# Changes to a minibinder against a Methanoculleus iron-transport protein

The target was the periplasmic component of an ABC-type Fe3+-hydroxamate transport system from Methanoculleus, possibly just one domain of it. The site was largely helical, with neighbouring loops, and mixed nonpolar side chains with histidines and charged groups.

Target sequence: MVHAILVCLGVTSDADLARIWAGVIRDDFIHDLHGKIQRIDGYLGLIRELGERSGRPEAAERLASYISDQVALVSSAVEGCRRPRVYYSMGTPLFALNAERFEMDLVEAAGGDPVNRRIERAGKPGVNITPEEFAAFNPEYIFISGFLSAPASDYLAACRRMGLSADAIELGRVYTMPPGWDFGNPRWVLGLTAIAGTLHPERAKFDIAAEQDRFYRTFYGTSAAAVSGNRSFYRP

Starting minibinder, 74 residues: GKELSQEEQFEKEKQSDYIIFIINTLQSMPNVIVTRKDTRKLATAMQKMNAKELKKLLKEVLANDDYDIDEIIN

All structures and outcomes here were model predictions, untested by experiment. Each mutant was built on the best design so far, the current lead, and compared with it. Changes always refer to the binder.

1. The first mutant was F10K+Q15L+R40K+Q47E. In the binder's first helix, F10 lay against target V227, and Q15 had no regular partner. In the second, R40 touched target I25 and formed a salt bridge with D28, while Q47 rested on target W21. With these changes introduced, predicted binding weakened sharply. The model could not place the mutant reliably, and no single change could be blamed.

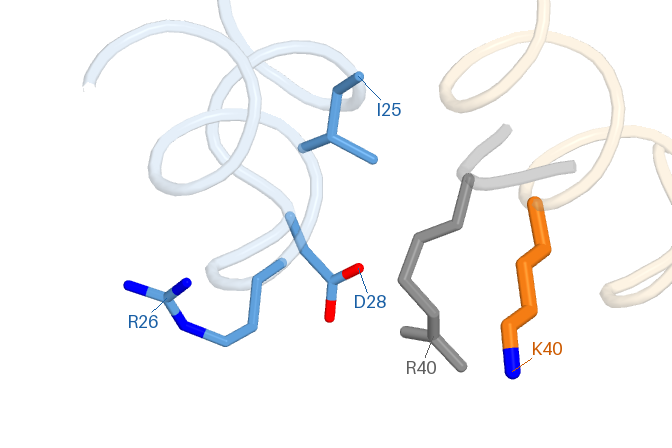
R40K overlaid on the earlier pose near target I25, R26 and D28, with the old side chain gray, the new one orange and target residues blue. In every panel, a dashed line is a polar contact in that particular model; the text counts only contacts that most of the models share.

2. Next came K12R+E13G+T39I+R40Y. In the first helix, K12 touched target H3 and paired with D14, while E13 touched target A4, hydrogen-bonded to N185 and paired with R187. In the second, T39 met target I30 and hydrogen-bonded to H31, and R40 bridged to target D28. When it came to this set, predicted binding got much worse. No dependable pose emerged, perhaps because several polar links were removed together.

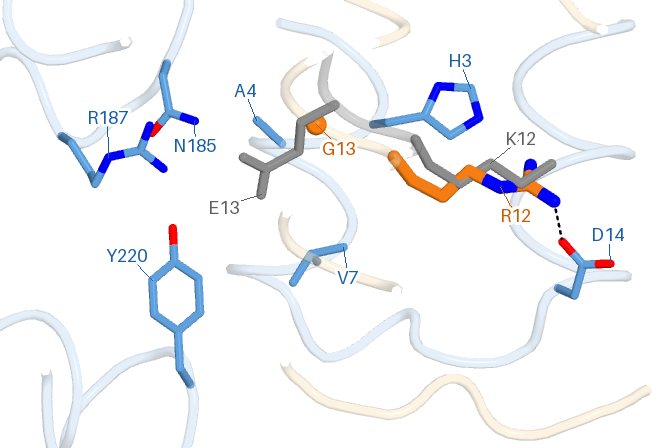
E13G and K12R with target H3, A4, D14, N185 and R187.

3. E13D shortened the acid that reached target N185 and R187. On the prediction, I'd call it a heavy loser for binding, and its placement was uncertain. Aspartate kept the charge, so the likely trouble was its shorter reach or its poorer fit to a helix.

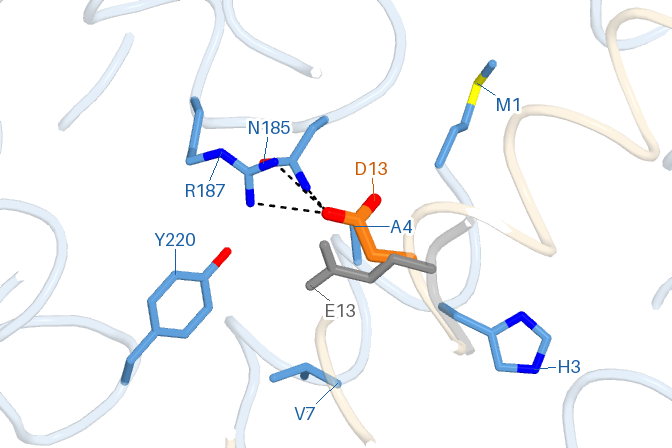
E13D with target A4, N185 and R187.

4. R40Y alone replaced the arginine that lay on target I25 and paired with D28. Relative to the current lead, it greatly weakened the predicted association. There was no trustworthy pose, but a neutral, rigid ring would be a poor substitute for a flexible cation beside an aspartate.

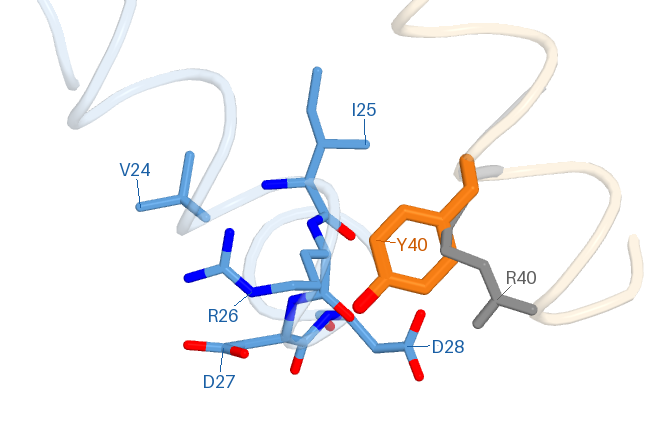
R40Y overlaid on the earlier pose near target I25, R26 and D28.

5. E13L put a nonpolar side chain in place of the glutamate bonded to target N185 and R187. For this mutant, predicted affinity fell steeply, and the model settled on no clear arrangement. Together with E13D, this suggested that both charge and length mattered.

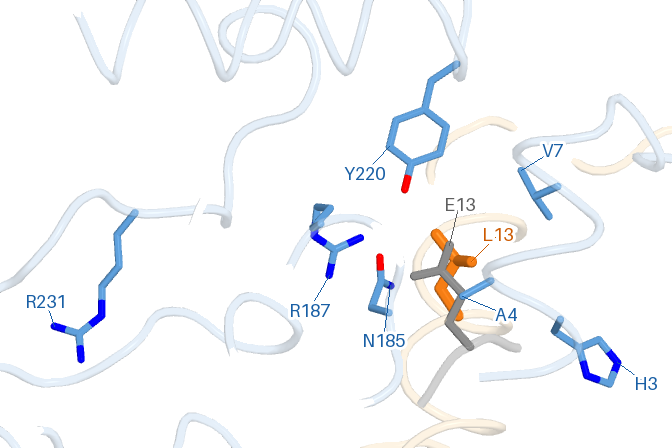
E13L with target A4, N185 and R187.

6. K12M replaced the lysine that touched target H3 and paired with D14. Once it was introduced, computed binding became far weaker, with no reliable placement. Methionine has a similar shape to lysine, so the missing charge was the likelier cause.

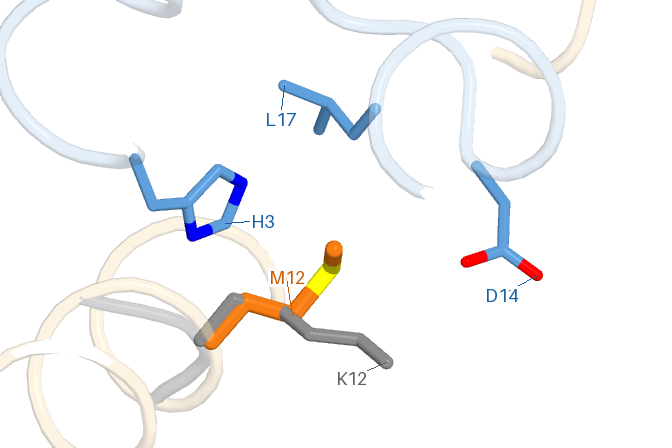
K12M overlaid on the earlier pose near target H3, D14 and L17.

7. This mutant was L4S+N24H+T25K+V34H. L4, in the opening loop, touched target D14 and shared a backbone hydrogen bond with T12. In the first helix, N24 hydrogen-bonded to target H34 and T25 grazed target P125, while the loop residue V34 only brushed target H31. For this combination, predicted binding got much worse. Without a credible pose, the effects could not be separated.

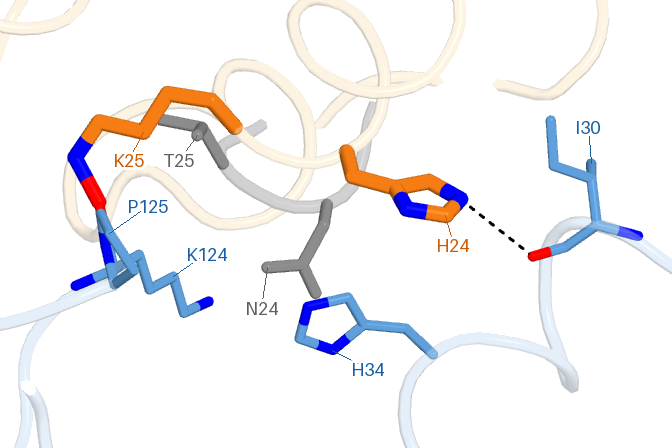
N24H and T25K with target I30, H34, K124 and P125.

8. I19T changed a first-helix residue that rested on target W21. I'd call it a loser by a wide predicted margin. The pose was unresolved, but a smaller, more polar side chain probably covered the tryptophan ring less well.

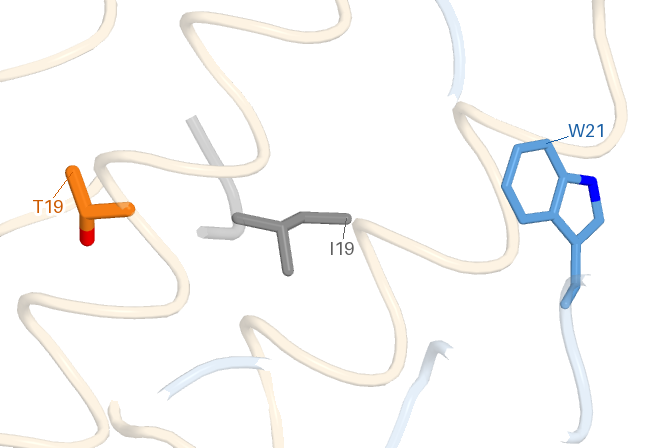
I19T with target W21.

9. K14E reversed a charge in the first helix, where the lysine had no lasting target contact. Relative to the current lead, it strengthened the predicted association and was carried forward. E14 had no lasting contact either, but binder Q6 gained a hydrogen bond to the backbone of target Y220, I20 reached target V2, and I23 reached target I30. A better charge match to the nearby surface was one possible explanation.

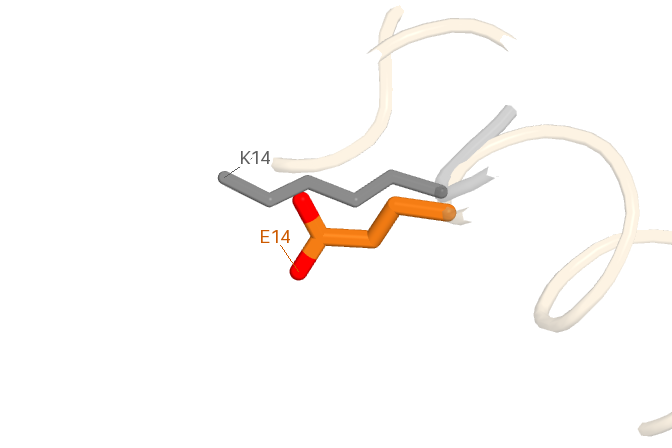
K14E, with no target residue close enough to be drawn.

10. Then came L4N+Q9Y+E13L+F21M. L4 held target T12 and D14, Q9 lay on target V7 and T12, and E13 bonded to target N185 and R187. F21, further along the first helix, sat among target M90, R101, P125, F147 and F183. For this mutant, predicted affinity fell. N4 lost hold of the target, as did binder K2 and E3. Y9 kept only V7, M21 lost R101, and L13 touched H3, A4 and V7 without the polar bonds. Gains elsewhere, including a salt bridge from binder K12 to target D14, apparently could not compensate.

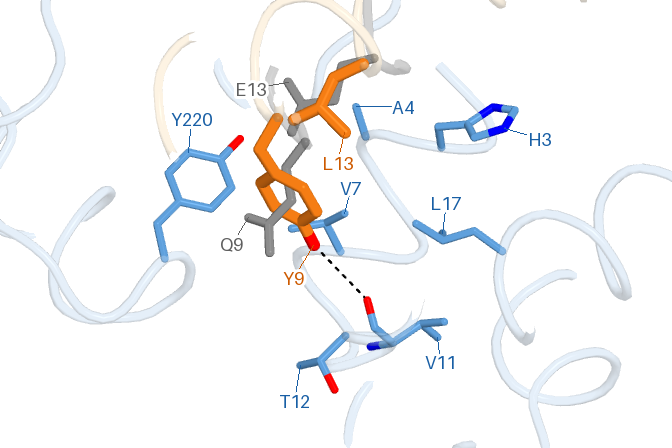
E13L and Q9Y with target H3, A4, V7 and T12.

11. L4F enlarged the loop leucine that met target T12 and D14. With it introduced, modelled binding weakened. F4 still touched D14, but the backbone bond to T12 vanished, and binder E3 lost target T12 and S13. The bulky ring probably displaced the loop.

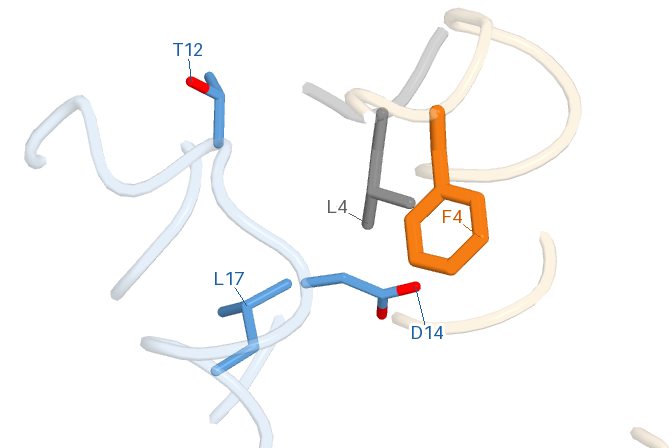
L4F with target T12, D14 and L17.

12. L4V instead shrank the leucine beside target T12 and D14. Here, predicted binding got worse. V4 kept both contacts and binder K12 gained a salt bridge to target D14, though binder E3 slipped off target S13. The contacts explained little, but leucine seemed the best fit among the residues tried.

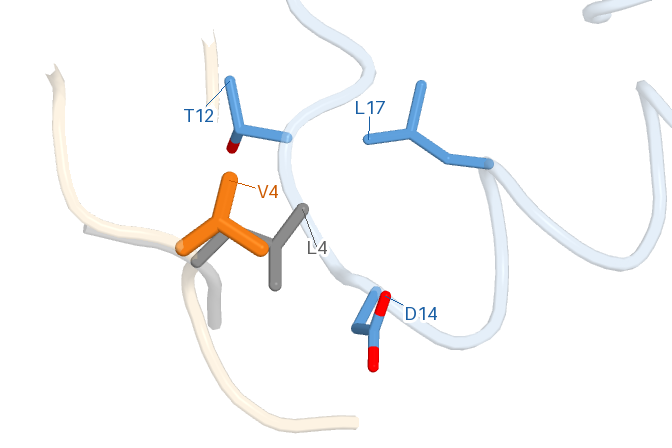
L4V with target T12, D14 and L17.

13. R36Q neutralized a second-helix arginine that touched target D28 and H31 and paired with D32. I'd call it a severe loser for predicted binding. No convincing pose remained, and this acidic patch plausibly needed a positive partner.

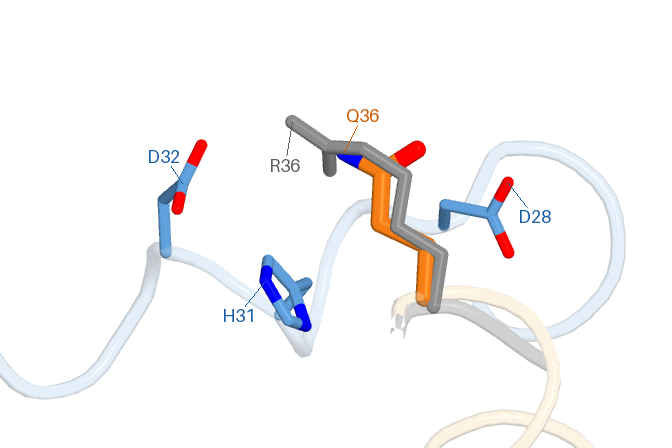
R36Q with target D28, H31 and D32.

14. The next mutant was I33D+R36K+K41R+D70N. Only R36, facing target D28, H31 and D32, had steady contacts; I33 in a loop, K41 in the second helix and D70 in the fourth had none. Relative to the current lead, the set strengthened the predicted association, and all of it was kept. K36 stayed on D28 and H31 without the D32 salt bridge, suggesting that positive charge mattered more than that particular pairing. The other changed residues remained out of contact. Elsewhere, binder M29 reached target K124, L62 moved from target P125 to F95, and I20 lost target W21. No one change could be credited.

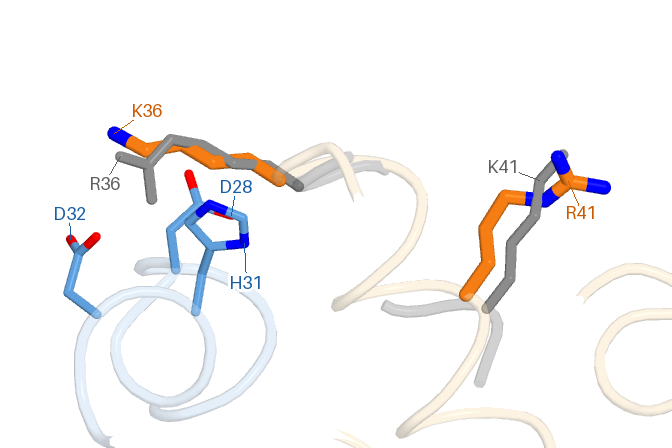
R36K and K41R, with target D28, H31 and D32.

15. Q9L replaced the first-helix glutamine lying on target V7 and T12. For this mutant, predicted affinity rose, and it became the current lead. L9 kept both partners, while binder Q6 settled against target Y220 and R40 lost some contact with target D28. Leucine likely suited the valine and the threonine's methyl group better than an amide did.

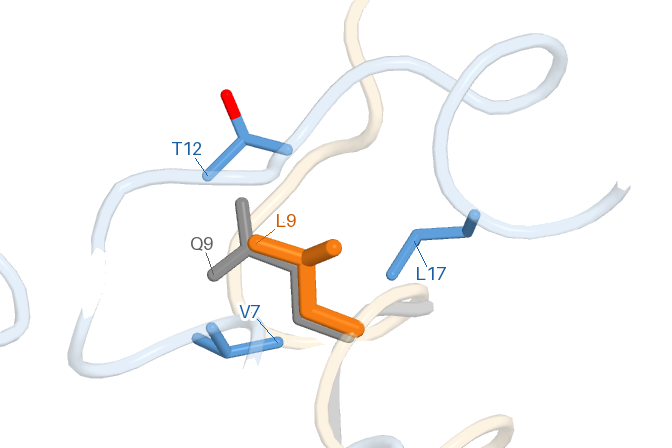
Q9L with target V7, T12 and L17.

16. L9F enlarged that leucine on target V7 and T12. With the ring introduced, predicted binding weakened, and leucine stayed. F9 touched the same residues, but binder F10 lost target Y216, S16 lost its hydrogen bond to target H3, and Q6 traded packing on target Y220 for a bond to its backbone. The extra bulk may have nudged the helix.

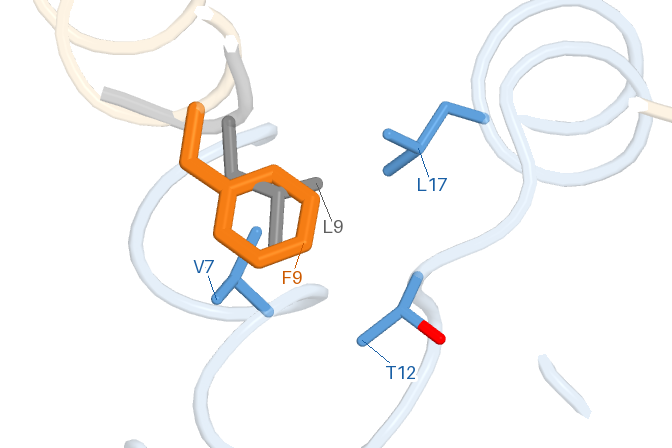
L9F with target V7, T12 and L17.

The overall best design carried Q9L+K14E+I33D+R36K+K41R+D70N. It was predicted to bind far better than the start, with a confidently modelled interface in which binder E14 now formed a salt bridge with target R231.

Final sequence: GKELSQEELFEKEEQSDYIIFIINTLQSMPNVDVTKKDTRRLATAMQKMNAKELKKLLKEVLANDDYDINEIIN

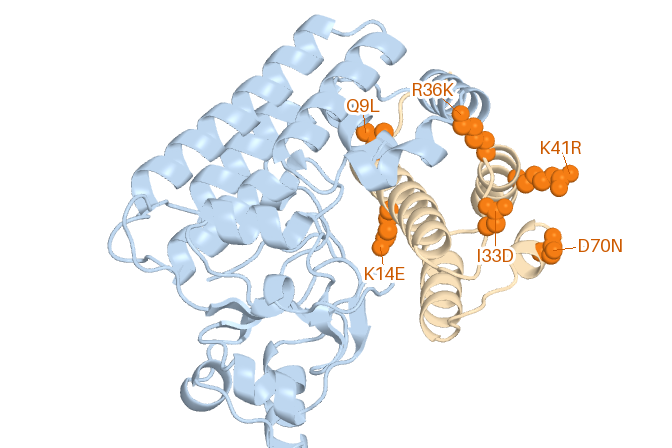
The final complex, with the target pale blue, the binder pale orange and the side chains that differ from the start as orange spheres.

The predictions favored a binder whose first helix carried most of the interface, supported by the opening loop and second helix. Nonpolar contacts came from L4 at target T12 and D14, L9 at target V7 and T12, and I19 on target W21. Binder F10, near target Y216, Y220 and V227, and F21, near target M90, F147 and F183, also packed extensively, though neither was changed alone. Among charges, the predictions favored full-length glutamate at binder position 13 for target R187, glutamate at 14, lysine at 12, and positive side chains at 36 and 40 facing target D28. They argued against neutralizing positions 12, 13, 36 or 40, shortening E13, resizing L4, placing an aromatic ring at 9, or making position 19 small and polar.